# Fitting a minibinder to an IS200/IS605 transposase

How does a small protein grip the edge of a β-sheet? The backbone there offers hydrogen bonds, while the side chains alongside mix greasy leucines with polar histidines and charged groups. A partner has to cover the former without stranding the latter. That was the problem posed by this site on a bacterial IS200/IS605 family transposase.

The target sequence: MHSFTGCLVHCVWSTKNRETCLSPDLRERLWPYLGGIAKRNQMKTLAIGGASDHVHILLSLPATSSVAKAMQLLKGNSSKWIREIFPTMHSFGWQALAQNKESLICRVRQLYGGT

The starting binder, 75 residues long: NKLIEIFNELAEMAETETEKTAALLLGVNLRKNGLYDESIEKKLEKIFGKKELKKLFKKYEEEGVYPVKESDFDQ

The predicted pose of the binder on its target:
């Protein structure tokens, strides 16, 4: 099996107005849902977590994917899912994309390069 | 283990708060997968300090971090 090659990105985003609405039960279902979105879109997750008002995800992106597209897919699909599955949250939203925080972490000494 | 190798590289390069948080999140994930050991703990202690690391680790374990296995990563 070949070593991993790619770009690591740490994405952080919050609920609209920093509302503390992500209950423990919601988060328990949300984290696997985010992992599923990532997998279906050829992104690999290294960790997903967060709190009642924000999400962290550490991703490995394909060479052809952008951080902006990854964030759009993760936030867009998950907000729709939350509104559809949790009736009391039909007006739920994430904070706007312009206020996302992300950090590009590119591995120089990743497994592929060490062969 | 590829997750451990990625952790080691990330922990070595972490300088910004975002990078340090990424290393921590991966450390929590390693623990949930039974791969957390003294070597990993010492690297995180170097980044955060023993006292702050204990607080942060407990926080993220309680708030939930979805465990991602190496097989999920290797695809």
């Amino acid at each position: 099996m070949h070593s991993f090659t790619g770009c690591l990105v740490h994405c952080v985003w919050s609920t609209k107005n920093r509302e503390t609405c992500l209950s423990p039960d919601l988060r328990e279902r949300l984290w696997p849902y985010l992992g599923g979105i990532a997998k279906r879109n050829q992104m690999k997750t290294l960790a997903i977590g967060g709190a009642s008002d924000h999400v962290h995800i550490l991703l490995s992106l394909p060479a052809t994917s952008s951080v902006a597209k990854a964030m759009q897919l993760l936030k867009g699909n998950s907000s729709k899912w939350i509104r559809e599955i949790f009736p009391t949250m039909h007006s739920f939203g994430w904070q706007a994309l312009a206020q996302n925080k992300e950090s590009l972490i590119c591995r120089v000494r990743q497994l592929y390069g060490g062969t | 283990n590829k997750l451990i190798e990625i952790f080691n590289e990330l922990a070595e390069m972490a300088e910004t708060e975002t990078e340090k948080t990424a290393a921590l999140l991966l450390g929590v994930n390693l623990r949930k997968n039974g791969l957390y050991d003294e070597s990993i703990e010492k690297k995180l202690e170097k980044i955060f300090g023993k006292k702050e690391l204990k607080k942060l680790f407990k926080k993220y374990e309680e708030e939930g971090v979805y465990p991602v296995k190496e097989s999920d990563f290797d695809q």

Nothing here was measured: the structures were computed, and every statement about binding was inferred from them. Each trial was made on, and compared with, the best design so far, which I will call the reference. Edits always name binder residues.

## The helices across the sheet

At the outset, the binder's first two helices lay over the target's strands, while its tail ran beside target residues Lys44 to Ile48.

Trial 1, Leu10Phe + Leu25Ile + Leu26Gln, was predicted to diminish binding. Leu10 had rested on target Ile105 and Leu25 on target His10 and His56, while Leu26 grazed target Leu46, Ala47 and Leu58. The variant could not be placed reliably. A polar glutamine may have suited that greasy patch poorly, though either of the other edits could have been responsible.

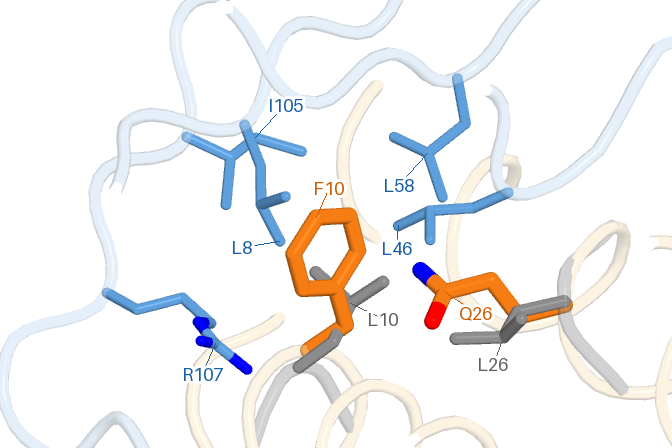
Leu10Phe and Leu26Gln laid onto the earlier pose near target Leu8, Leu46, Leu58 and Ile105, with old side chains gray, new ones orange and target residues blue. Throughout, dashed lines are the polar contacts of just the one model drawn; the text follows the consensus of the predictions, so the two can differ.

For trial 2, Met13Val + Glu19Ile + Asn29Leu + Asp72Tyr, the predicted effect was negative. Asn29 had hydrogen-bonded to the backbone of target Leu46, which a leucine side chain cannot do. Glu19 had leaned on target Ile105, and Met13 and Asp72 had made only glancing contacts. With no dependable pose for the variant, the lost bond was only a suspect.

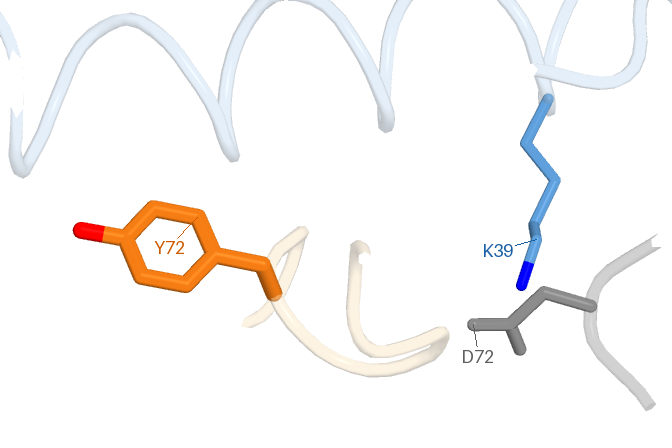
Asp72Tyr laid onto the earlier pose, beside target Lys39.

Trial 3 combined Glu19Phe + Asn29Val + Tyr66Ile and was predicted to diminish binding. Again position 29 lost its polar group, and again the pose was uncertain. The variant also gave up the ring of Tyr66, which had covered target Trp31, Pro32 and Ile48, a spread that a short, branched isoleucine would probably struggle to match.

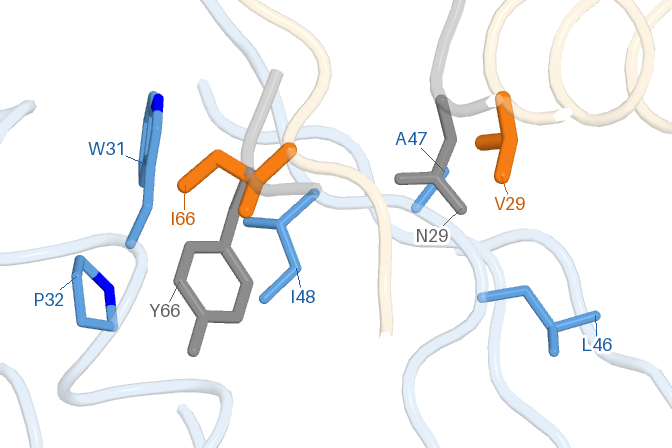
Tyr66Ile and Asn29Val, with target Trp31, Pro32, Leu46, Ala47 and Ile48.

## The rim and the sheet face

In trial 4, Ala22Asn + Glu63Trp + Phe73Tyr + Gln75Arg left predicted binding about unchanged. Asn22 added a hydrogen bond to target His10, and Trp63, in the fourth helix, extended its contact from target Gly50 and Ala51 to His56. Meanwhile, Tyr73 lost touch with target Phe4, and Arg75 lacked the backbone bond that Gln75 had made to target Lys44. Gains and losses may have cancelled, and the reference stood.

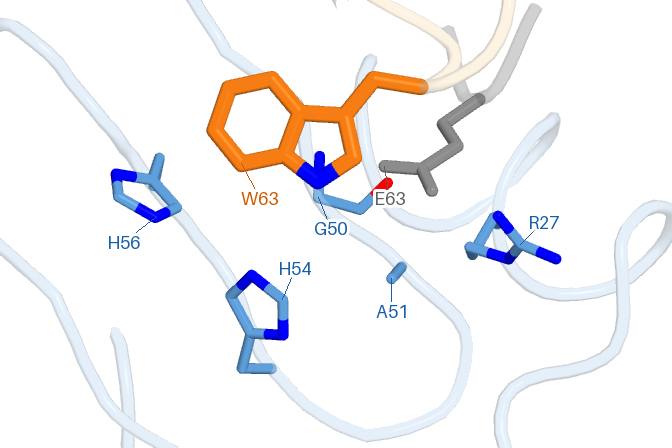
Glu63Trp, with target Arg27, Gly50, Ala51 and His56.

Ile6Leu + Glu9Lys + Leu10Val + Leu25Gly, trial 5, had a negative predicted effect. Ile6 had lain against target Leu46 and Arg107, and Glu9 had sat near target Arg107 and Arg109, where lysine might be repelled. Valine shortened the side chain facing target Ile105, and glycine removed the one on the target histidines while probably loosening the second helix. No trustworthy pose emerged to distinguish these explanations.

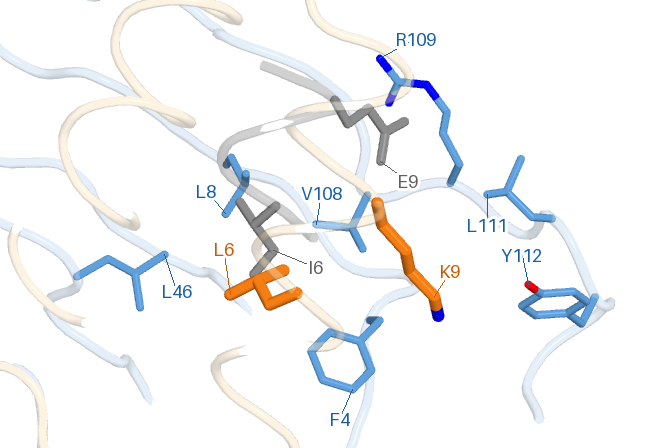
Ile6Leu and Glu9Lys, with target Phe4, Leu8, Leu46 and Arg109.

Trial 6, Glu19Ala + Glu63Ser + Gln75Glu, was predicted to be roughly neutral and was not kept. Ala19 no longer reached target Ile105. Ser63 traded packing for hydrogen bonds involving target Trp31 and Gly50, and the backbone bond to target Lys44 disappeared at position 75 but appeared at Asp72. These rim positions seemed forgiving.

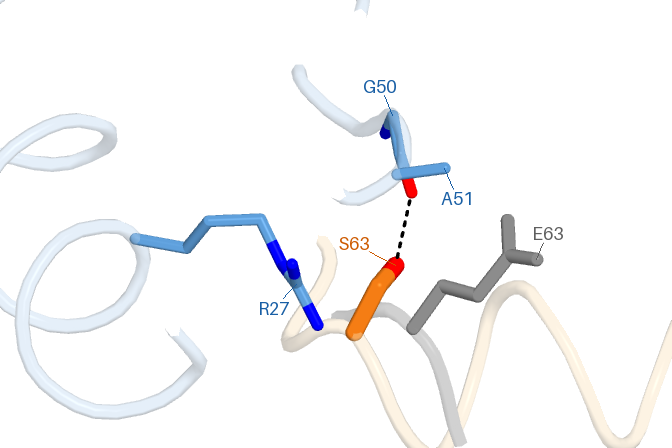
Glu63Ser, with target Arg27, Gly50 and Ala51.

## The strand around target Leu46

Trial 7, Leu26Phe + Asn29Ser + Glu63Gln, was predicted to boost binding greatly. Where Leu26 had only brushed the surface, Phe26 settled onto target Leu46 and Leu58. Ser29 kept the hydrogen bond to the target Leu46 backbone and also fitted against target Ala47. In the tail, Val68 gained a backbone-to-backbone bond with that same target leucine, whereas Gln63 made less contact than the glutamate had.

My reading is that a broad ring covered the hydrophobic patch while a smaller polar residue let the binder sit snugly on the strand, although no edit was tested alone. All three were carried forward in the new reference.

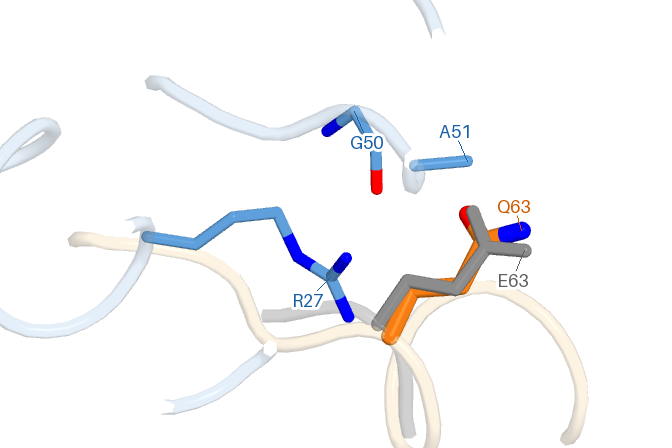
Glu63Gln, with target Arg27, Gly50 and Ala51.

With Leu3Phe + Ser29Asn + Ile40Leu in trial 8, the predicted effect was strongly negative. Position 3 still only skimmed target Leu46, and position 40 remained away from the target. The restored Asn29 made its hydrogen bond but lost the fit against target Ala47, and Val68 lost its backbone pairing. That suggested size mattered at position 29, though the other edits might have disturbed the binder's own packing.

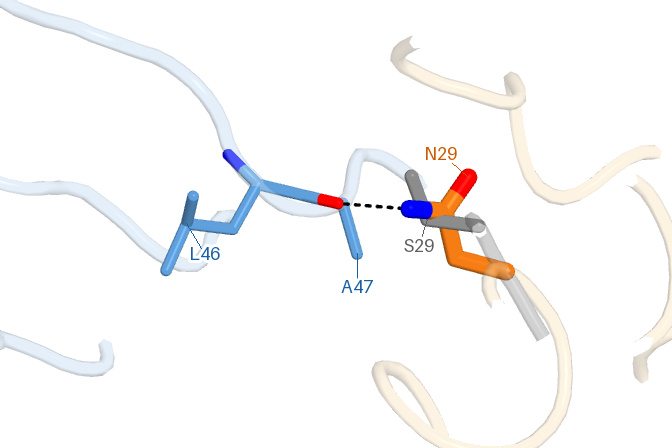
Ser29Asn, with target Leu46 and Ala47.

## The histidines and the tail

Trial 9 brought Thr21Glu + Tyr60Met + Glu70Gln + Ser71Glu, which was predicted to boost binding. Thr21 had touched only target His10, but the longer Glu21 also reached target His56 and hydrogen-bonded to it, a natural pairing of carboxylate and imidazole. Gln63 gained a backbone bond to target Arg27. Met60, like the tyrosine, had little contact with target His56, and positions 70 and 71 had no lasting contact. Glu21 offered the most visible explanation, without being isolated. This variant, with all four edits, became the reference.

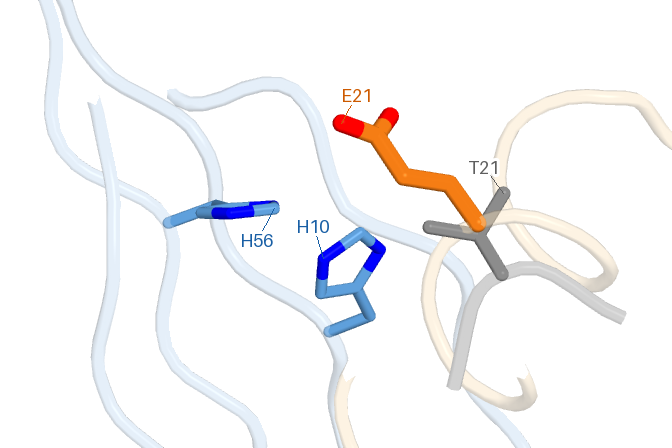
Thr21Glu, with target His10 and His56.

The predicted effect of trial 10, Glu5Leu + Leu25Tyr + Met60Ala + Tyr66Met, was strongly negative. Met66 preserved the tyrosine's partners, including the backbone bond to target Ile48. Tyr25 stayed on target His56 but left Ala47, Ala60 lost its slight contact, and position 5 stayed off the interface. Elsewhere, Glu21 lost its hydrogen bond, Lys2 came off target Phe4, and Glu9 lost a salt bridge to target Arg109. Perhaps the bulkier residue at 25 had unseated the helices.

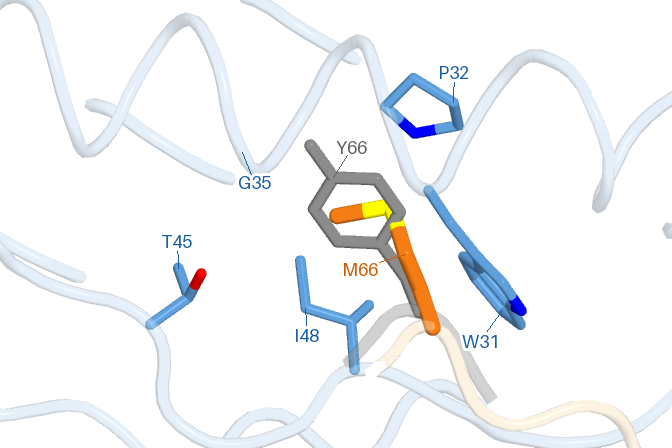
Tyr66Met, with target Trp31, Pro32 and Ile48.

In trial 11, Lys2Glu + Asp72Asn + Phe73Met was predicted to diminish binding sharply. Glu2 exchanged packing on target Phe4 for a salt bridge with target Lys44. The neutral Asn72 lost both the aspartate's salt bridge to target Lys39 and its backbone bond to Lys44, and Met73 no longer covered target Leu46. The binder shifted, and the Val68 backbone pairing went too. One new salt bridge apparently could not make up for a loosened tail.

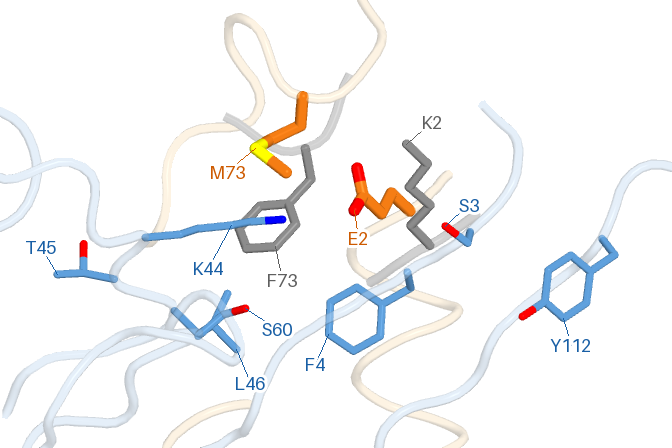
Phe73Met and Lys2Glu, with target Phe4, Lys44 and Leu46.

## Across the two helices and their flanks

Trial 12, Glu9Ile + Phe26Leu + Ser29Asn, had a large negative predicted effect. Ile9 swapped the salt bridge to target Arg109 for contact with target Leu111. Leu26 still met both of its target leucines, but Asn29 again lost target Ala47, and Glu21 came away from both histidines. Restoring the starting residues at 26 and 29 may have changed how the whole second helix sat.

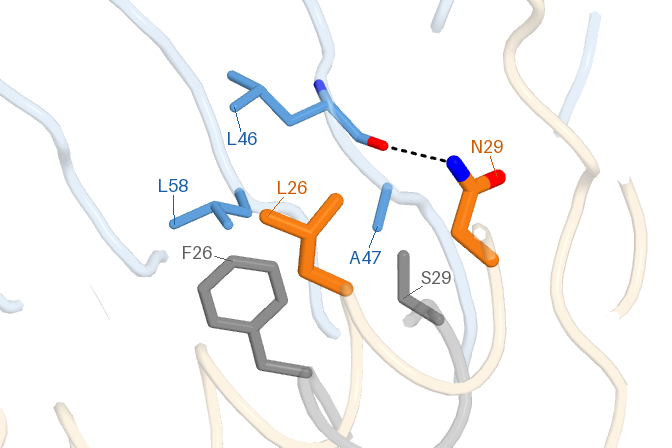
Phe26Leu and Ser29Asn, with target Leu46, Ala47 and Leu58.

For Thr18Asp + Glu21Thr + Lys55Arg + Gln63Glu, trial 13, predicted binding hardly moved, and the reference stayed. Asp18 kept the backbone bond to target His10 while its other hydrogen bond switched to target Ser103. Glu63 kept the backbone bond to target Arg27, and position 55 made no contact. Thr21 gave up target His56, so the Glu21 bond was either dispensable or compensated here, a reason for caution about crediting it in trial 9.

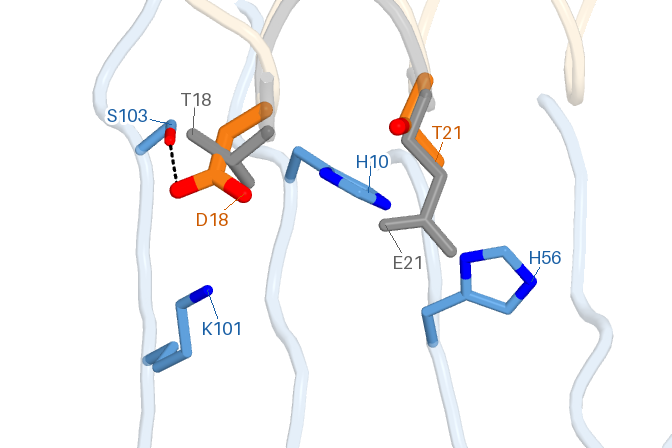
Thr18Asp and Glu21Thr, with target His10, His56 and Ser103.

Trial 14, Lys2Glu + Leu10Ile + Gly64Glu, was predicted to diminish binding substantially. Glu2 lost target Phe4, while Ile10 pressed more closely on target Leu8. Glu64 retained the glycine's backbone bond to target Trp31 and added contact with target Pro24, yet the backbone bonds from Gln63 and Val68 disappeared. The loop may have needed glycine's conformational freedom, although Lys2Glu had also been part of the setback in trial 11.

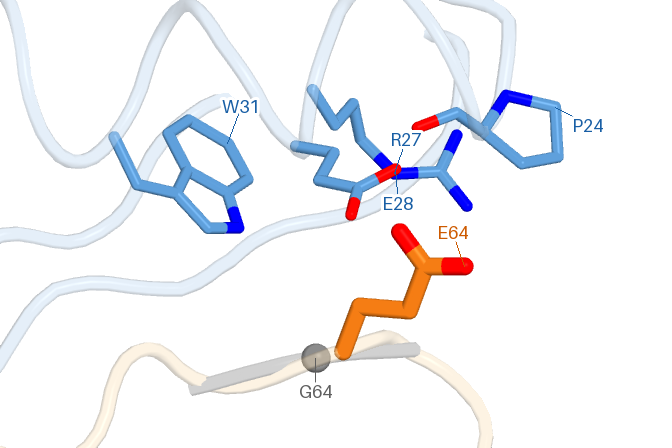
Gly64Glu, with target Pro24, Arg27, Glu28 and Trp31.

With Lys2Glu + Ile6Tyr + Glu21Lys + Phe26Tyr in trial 15, the predicted effect was strongly negative. In the reference, Lys2 and Ile6 had shared target Phe4, Ile6 had also touched target Leu8, and Glu21 had engaged the histidines. The variant had no reliable pose. Two charge reversals, crowding at position 6 and a hydroxyl pushed among the target leucines at position 26 were all plausible causes.

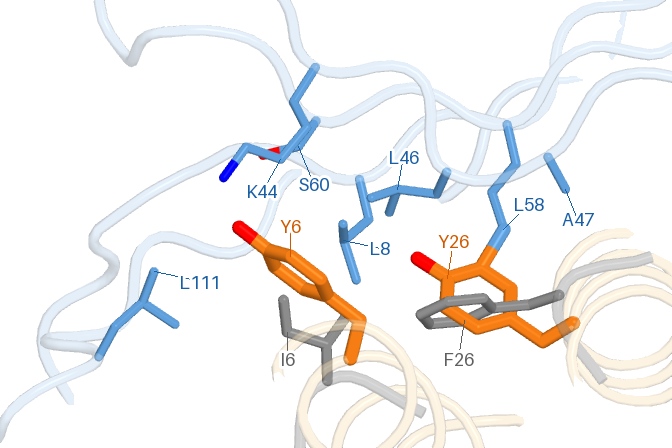
Ile6Tyr and Phe26Tyr, with target Leu8, Leu46, Ala47 and Leu58.

Trial 16, Glu9Ile + Phe26Leu + Ser29Asn + Gln63Glu, was predicted to diminish binding greatly. These were the edits of trial 12 plus a glutamate, which kept the backbone bond to target Arg27 and added contact with target Ala51. Ile9 now found no steady partner, Asn29 again missed target Ala47, and Glu21 again left the histidines. The change at the rim did not rescue the combination.

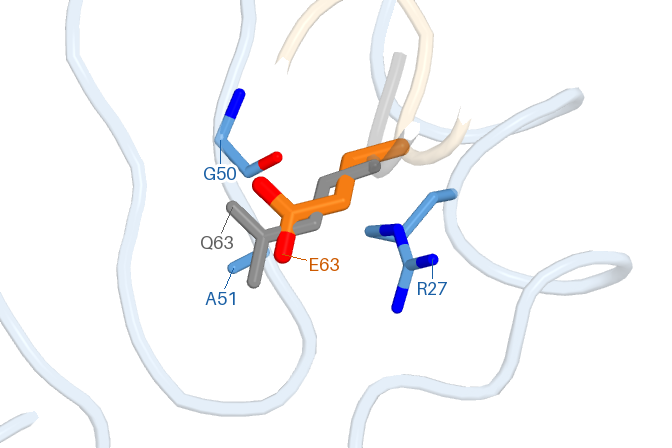
Gln63Glu, with target Arg27, Gly50 and Ala51.

## What this target wants from a binder

The best design came from trial 9 and carried Thr21Glu + Leu26Phe + Asn29Ser + Tyr60Met + Glu63Gln + Glu70Gln + Ser71Glu. Its interface was modelled with confidence, and its predicted binding was far stronger than that of the start.

Its sequence: NKLIEIFNELAEMAETETEKEAALLFGVSLRKNGLYDESIEKKLEKIFGKKELKKLFKKMEEQGVYPVKQEDFDQ

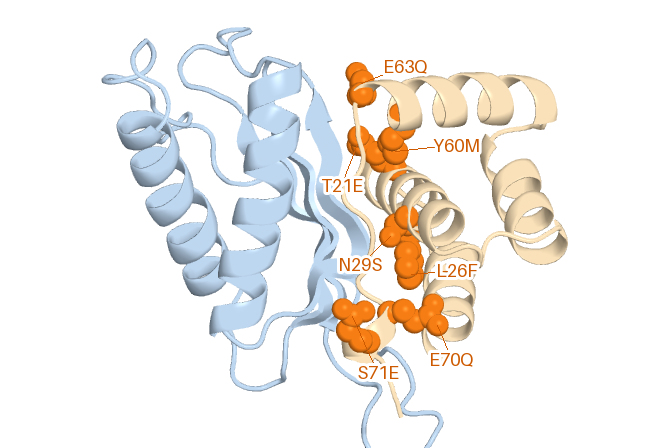
The whole final complex, with the target pale blue, the binder pale orange and the side chains that differ from the start as orange spheres.

Because edits came in groups, the lessons are inferences. At the centre, the predictions favored a nonpolar ring at binder position 26, over target Leu46 and Leu58, together with a small polar residue at 29 that could bond to the strand's backbone and fit against target Ala47. They favored moderate aliphatic side chains at 6 and 25, and polar ones at 18 and 21 by the target histidines.

Along the target's edge, they favored keeping binder Gly64, the backbone pairing of Tyr66 and Val68 with target Ile48 and Leu46, and Phe73 over target Leu46. At the flanks, they favored acids at binder positions 9 and 72, facing target Arg109 and Lys39. Position 63 accepted varied chemistry.

The predictions argued against combinations with a polar group at binder position 26, a purely hydrophobic residue at 29, a return from serine to asparagine there, or glutamate at 2. Added side-chain contacts did not pay off when the backbone pairing with the target strand was lost.